Biochemist: A tryptophan sits on a strand at this site of our target, a proteinase inhibitor from a flowering plant.

The target sequence: MGDECQGKNSWPELVGFDGQTAAARIESENPNVNAIVVQEGFNVTTDYRCDRVWVWVSKAGKVTETPIIG

The starting nanobody, numbered sequentially rather than by an antibody scheme: QVQLQESGGGLVQAGGSLTLSCAVSGLTSSRNAVGWFRQAPGKEREFVAAIGTNPDDTYYTDSVKGRFTISRDNAKNTVFLQMNSLKPEDTAVYYCAAADFSGGPYSLLERDYAYWGQGTQVTVSS

This is the structural model for those sequences.
């Protein structure tokens, strides 16, 4: 177990944004994370990490759920 | 120049296995991804699997998780897709693709992959 996650940890305001735009803003607002754009339907590992934000997008590339550290 | 060359496609019986290889040259960034996409006749091309610069960073589409394994040998600049328990619905042209993410956020979207191989046919018969 590491330290509790630092900085902003949730971006509900980015739902509906272009995925790359959202991911860039997330990394700008919390420099401790990598924001990774993934398409809905993709399976990811279920481990929890403080340095990662999944940015889920539709086929059209728009954010479909609130990005959250994990 | 970044170049990708797939190999290993072919005809296989349902339940069988096949290994695809992707030889990657010229991809020198410290943050990159190599992935596999596939296109079945009459369907849109879809994501199958990807691997980041760190070989533990692997990603799979739901329909292949548990059956396909992506791996990477950076010393040989080769990415492999081990396909087990193949089904007729896995029949498609499989494309290797690569992206350089050193200038921005990491993505697994098809449109963010700038470099593509020619594709290799995988046919699974019953």
């Amino acid at each position: 177990m590491g330290d509790e996650c630092q900085g902003k940890n949730s971006w509900p305001e980015l739902v509906g944004f272009d995925g790359q735009t959202a991911a860039a803003r997330i990394e700008s607002e919390n420099p401790n994370v990598n924001a990774i754009v993934v398409q809905e339907g993709f399976n990811v590992t279920t481990d929890y990490r403080c340095d990662r934000v999944w940015v889920w997008v539709s086929k059209a590339g728009k954010v479909t759920e609130t990005p959250i550290i994990g | 120049q970044v170049q990708l060359q797939e190999s290993g496609g072919g005809l296989v019986q349902a339940g069988g296995s096949l290994t695809l290889s992707c030889a990657v040259s010229g991809l020198t960034s410290s943050r990159n991804a190599v992935g596999w996409f596939r296109q079945a006749p009459g369907k849109e091309r879809e994501f199958v699997a990807a691997i980041g610069t760190n070989p533990d960073d692997t990603y799979y589409t739901d329909s292949v998780k548990g059956r396909f394994t992506i791996s990477r040998d950076n010393a040989k600049n080769t990415v492999f897709l081990q396909m087990n328990s193949l089904k007729p619905e896995d029949t498609a042209v499989y494309y290797c693709a690569a992206a350089d993410f050193s200038g921005g956020p990491y993505s697994l979207l098809e449109r963010d992959y700038a470099y593509w191989g020619q594709g290799t046919q995988v046919t699974v018969s019953s």

Structural biologist: All structures and binding effects here come from computation, not measurement. The tryptophan is target W54. Each mutant is built on the running best and compared with it.

Biochemist: What does R111E do in the binder's CDR3?

Structural biologist: R111 only grazes target A60 and G61, yet the predicted loss is large. No reliable pose emerges. Reversing the charge may matter, but such faint contacts don't explain it.

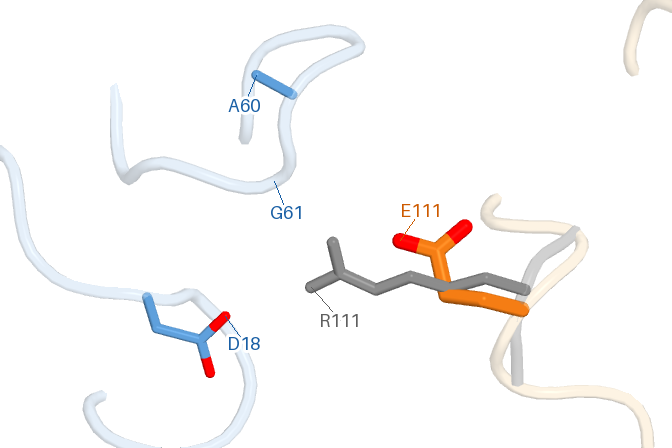
R111E near target D18, A60 and G61, with the old side chain gray, the new orange and target residues blue. Only one of the repeated predictions is pictured each time, with dashes for its possible hydrogen bonds; the text goes by what most predictions agree on, which may be fewer bonds.

Biochemist: And Y59F, in CDR2?

Structural biologist: Y59 rests against target W54. The modelled interaction gets much weaker, with no dependable pose. Only a hydroxyl is removed, and the contacts leave the reason open.

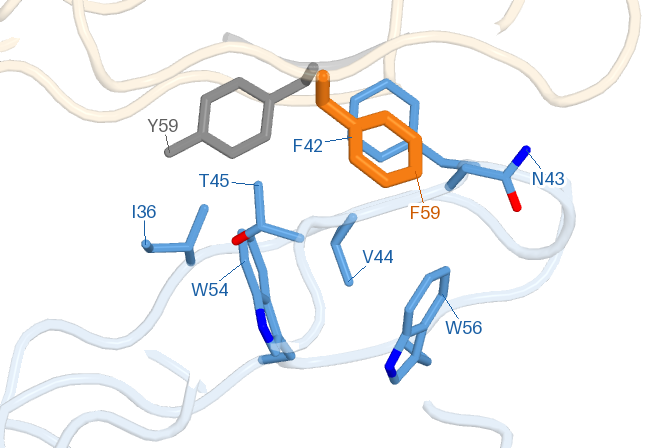
Y59F with nearby target residues, including F42 and W54.

Biochemist: What about Y106L, in CDR3?

Structural biologist: Y106 lies against target I36 and forms a backbone hydrogen bond with target V37. Leucine underperforms badly in silico and yields no trustworthy pose. The flat ring may help seat the loop along that strand.

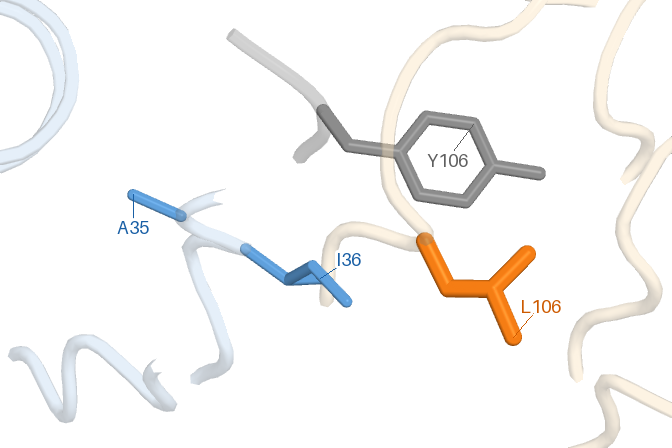
Y106L beside target A35 and I36.

Biochemist: Suppose CDR2 takes G52I and D56P together?

Structural biologist: Neither original residue has lasting target contact. The pair gives a predicted gain and becomes the running best. The new residues make no persistent contact either, but binder P55 now meets target N34. The loop may be reshaped, though this mutant cannot separate the swaps.

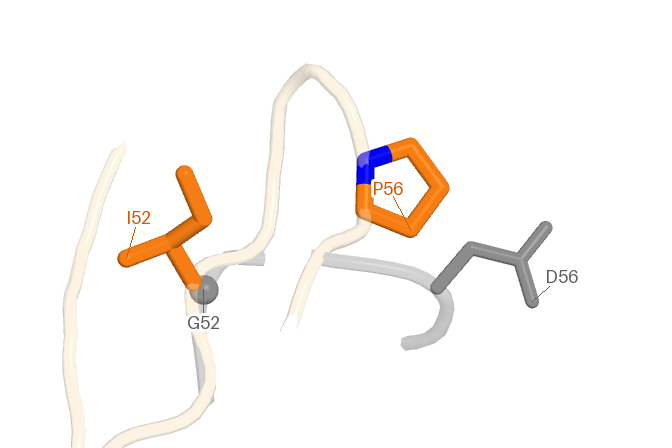
G52I and D56P, with no target residue close enough to draw.

Biochemist: How does L109T fare in CDR3?

Structural biologist: L109 nestles among target V37, V38, Q39 and V57. The swap is predicted to diminish binding. Threonine hydrogen-bonds to the Q39 backbone, and binder E44 forms a salt bridge with target K59, but these apparently cannot replace the hydrophobic packing.

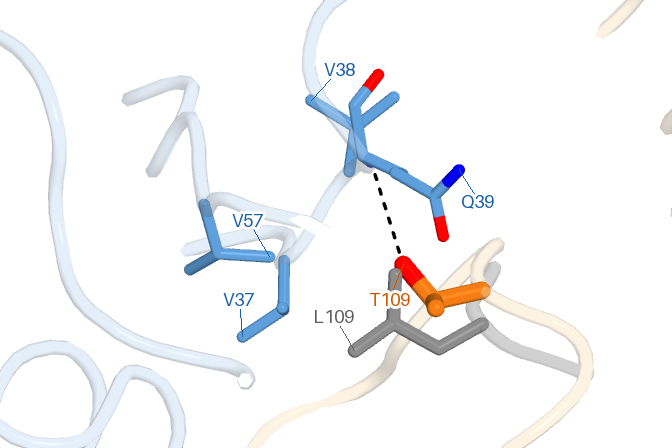
L109T among target V37, V38, Q39 and V57.

Biochemist: What if P56D restores the aspartate?

Structural biologist: P56 has no regular partner on the target. Predicted binding is essentially unchanged, so proline stays. Aspartate finds no partner either, although binder K65 hydrogen-bonds to target T45. This points to G52I as the source of the earlier gain.

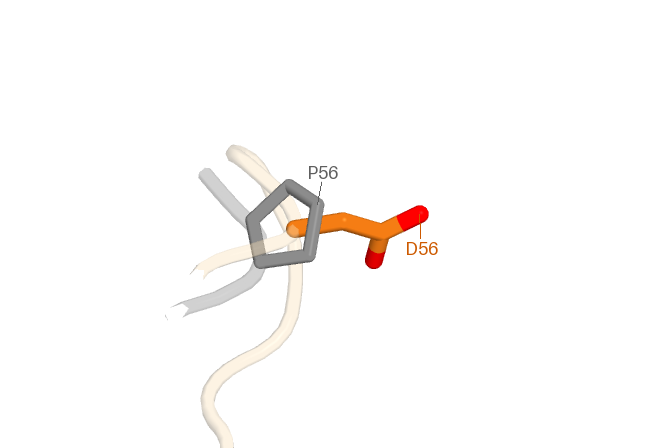
P56D, with no target residue within drawing range.

Biochemist: And S107I, in CDR3?

Structural biologist: S107 brushes target Q20 and V37. The modelled interaction gets weaker. Isoleucine packs against both, and binder D62 hydrogen-bonds to target N43. However, binder R31 loses its salt bridge to target E27, and binder P105 leaves target A24. The bulk probably pushes the binder off the helix.

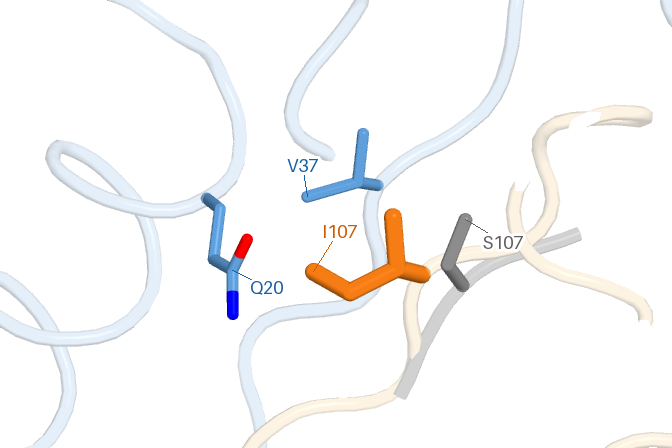
S107I beside target Q20 and V37.

Biochemist: What about S107F?

Structural biologist: Replacing that same lightly touching serine brings a large predicted loss. The ring contacts target Q20 and V37, but binder P105 loses target A24 and binder L109 loses V37. Both swaps suggest there is little room here.

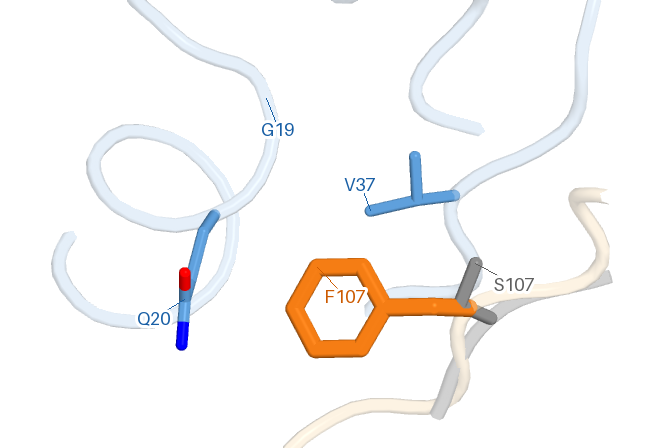
S107F near target G19, Q20 and V37.

Biochemist: How about L108F with L109F?

Structural biologist: Binder L108 bonds backbone to backbone with target V37 and touches V38, while L109 fills its hydrophobic patch. The mutant underperforms severely in silico. F108 keeps the bond and reaches target I36 and W54; F109 trades target V37 and V38 for K59 and G61. Two rings may overfill the space, but neither can be blamed individually.

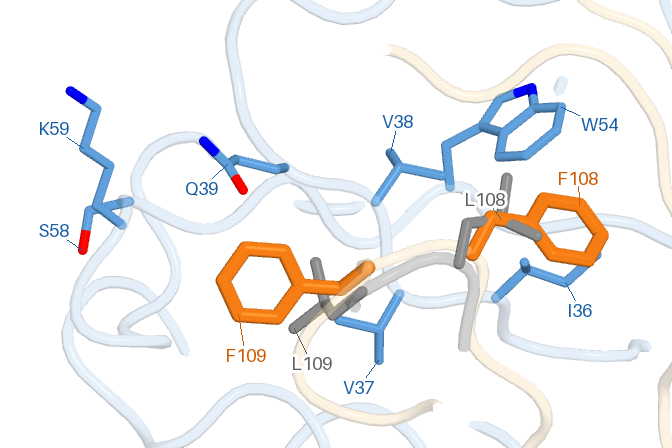
L108F and L109F near target residues including I36, V37, V38 and W54.

Biochemist: What happens with Y59G?

Structural biologist: This removes the binder ring resting on target W54. It is predicted to boost binding and becomes the running best. Glycine merely skims target N43 and V44, but binder I52 now packs against target I36, while binder P56 and D57 hydrogen-bond to target R49 and T45, respectively. Binder P55 leaves target N34. Removing the ring, which phenylalanine retains, may let CDR2 settle differently.

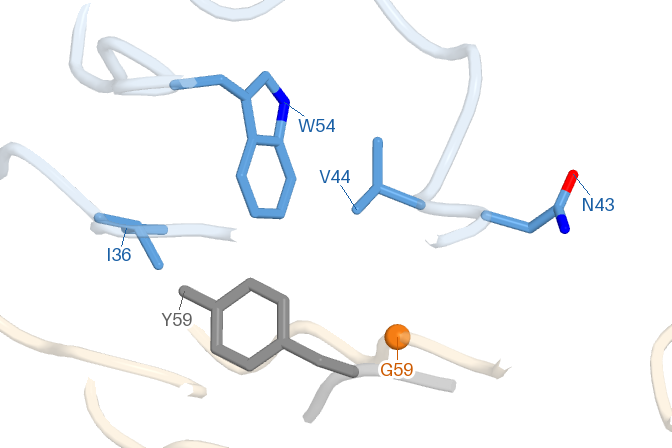
Y59G near target I36, N43, V44 and W54.

Biochemist: And Y106V on that background?

Structural biologist: Y106 now covers target N34 and I36, with backbone bonds to A35 and V37. There is a predicted loss. Valine keeps only the I36 contact and V37 bond. Binder P55 moves against N34 and I36, apparently without making up for the ring.

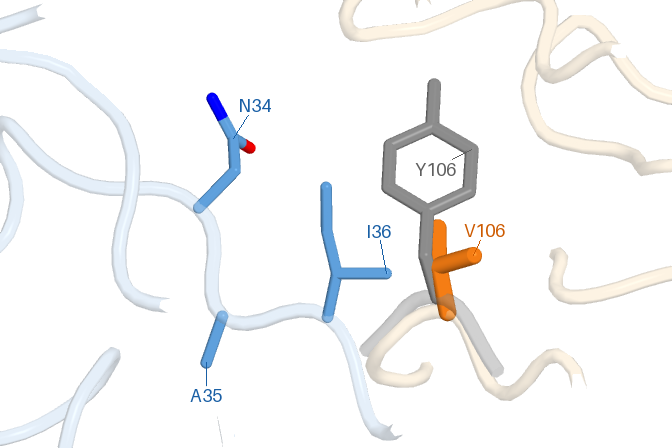
Y106V beside target N34, A35 and I36.

Biochemist: What does T58L do in CDR2?

Structural biologist: T58 lightly touches target N43, V44, T45 and W54. The modelled interaction holds about level, and the swap is not kept. Leucine packs against T45, and binder L108 and L109 add contacts with target F42 and V38, respectively. Extra contacts need not improve a prediction.

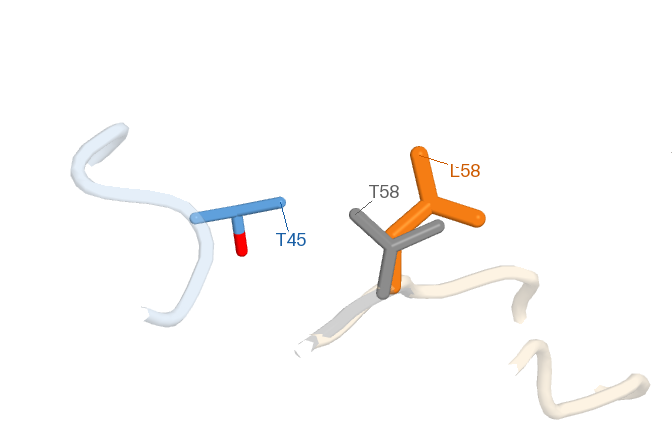
T58L beside target T45.

Biochemist: What about L108M?

Structural biologist: L108 has its backbone bond to target V37 and leans on V38. Methionine outperforms it in silico, making this the running best. It preserves both contacts and reaches target W54, while binder L109 gains V38. A flexible, unbranched chain plausibly fits this hydrophobic space better.

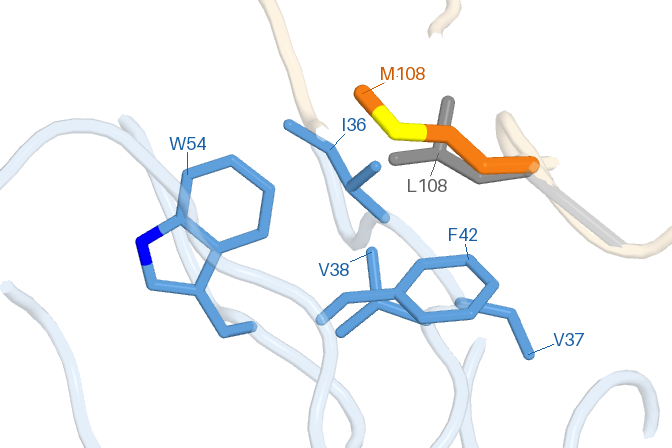
L108M among target I36, V37, V38, F42 and W54.

Biochemist: How does Y106V behave alongside M108?

Structural biologist: Y106 still spans target N34 to V37. This time the modelled interaction gets far weaker. Valine retains only the V37 backbone bond, and binder M108 loses target V38. The ring probably steadies its neighbors too.

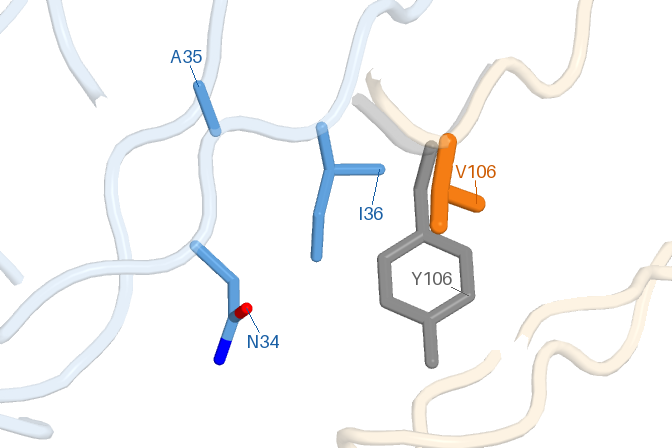
Y106V with target N34, A35 and I36.

Biochemist: And N54R in CDR2 together with Y106V?

Structural biologist: Binder N54 grazes target N34, and Y106 lines the strand as before. The pair is predicted to diminish binding sharply. Arginine also just grazes N34, and valine keeps only its V37 bond. Binder P55 shifts away from target R49, and binder D57 loses its salt bridge there. Arginine evidently fails to compensate for valine.

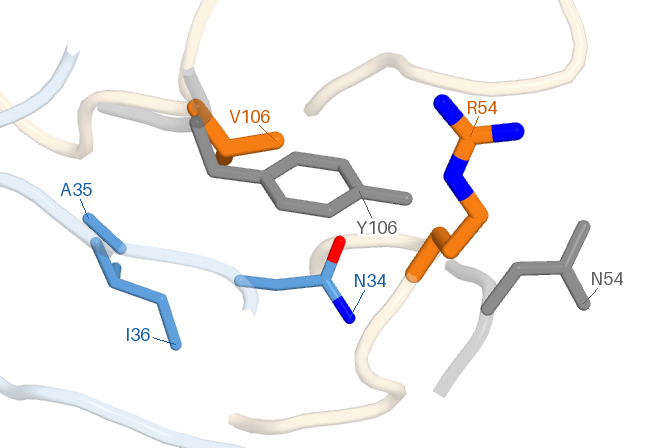
N54R and Y106V near target N34, A35 and I36.

Biochemist: What about N54R alone?

Structural biologist: Binder N54 has just that faint contact with target N34, but the predicted loss is again large. Arginine finds no stable partner, and binder D57 loses its hydrogen bond to target T45. Positive charge may suit a loop facing target R49 and R52 poorly, or asparagine may support the loop's shape.

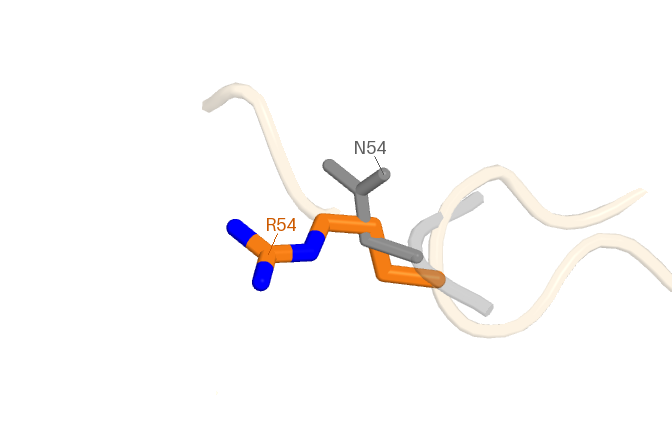
N54R, with no target residue near enough to show.

Biochemist: And I52A, in CDR2?

Structural biologist: Binder I52 presses against target I36. Alanine underperforms heavily in silico, leaving no credible pose. It is probably too short to reach I36 or brace the loop, consistent with the earlier gain over glycine.

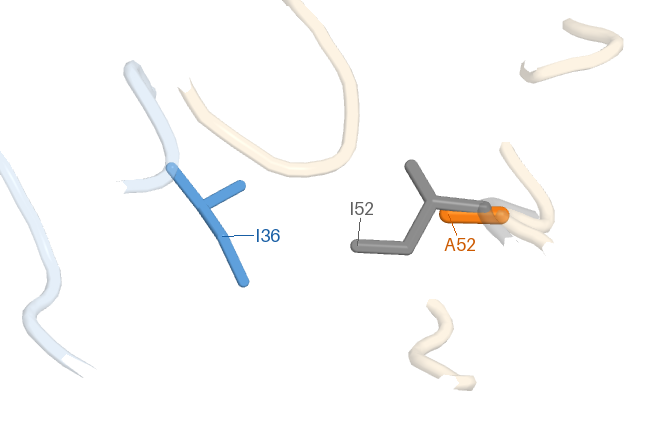
I52A beside target I36.

Biochemist: What does G104R do in CDR3?

Structural biologist: G104 skims target E27. Predicted binding hardly changes, and glycine stays. Arginine only brushes target Q20 and forms no salt bridge with E27, so a nearby opposite charge guarantees nothing.

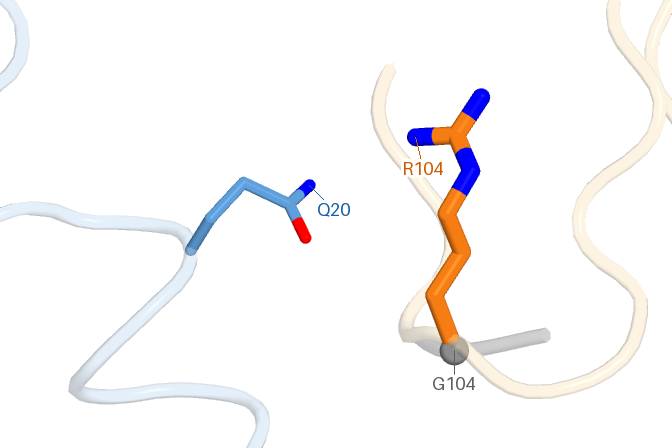
G104R beside target Q20.

Biochemist: Which design comes out best overall?

Structural biologist: The one carrying G52I, D56P, Y59G and L108M. Its modelled interaction is far stronger than the starting design's, and its interface is predicted with confidence.

Its sequence: QVQLQESGGGLVQAGGSLTLSCAVSGLTSSRNAVGWFRQAPGKEREFVAAIITNPPDTGYTDSVKGRFTISRDNAKNTVFLQMNSLKPEDTAVYYCAAADFSGGPYSMLERDYAYWGQGTQVTVSS

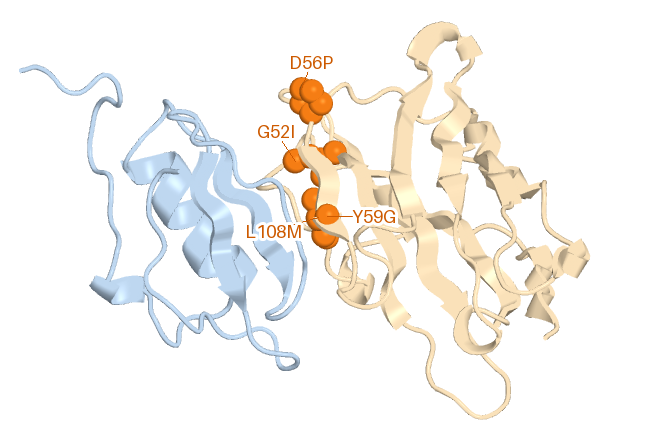
The final complex, target pale blue and binder pale orange, with side chains that differ from the start as orange spheres.

Biochemist: So what does this target want from a binder?

Structural biologist: The predictions favor a CDR3 that pairs with the target backbone at A35 and V37. That means tyrosine at binder 106 over target N34 and I36, flexible methionine at 108 against target V38 and W54, and leucine at 109 in the patch around target V37 and V57. Binder 107 does best small, leaving binder P105 and R31 against the target helix.

In CDR2, they favor isoleucine at 52 against target I36 and glycine at 59. Binder D57 then forms salt bridges with target R49 and R52, while framework F47 rests on target F42. They disfavor bulk at binder 107, leucine or valine at 106, threonine at 109, paired phenylalanines at 108 and 109, alanine at 52, arginine at 54, phenylalanine at 59 and glutamate at 111.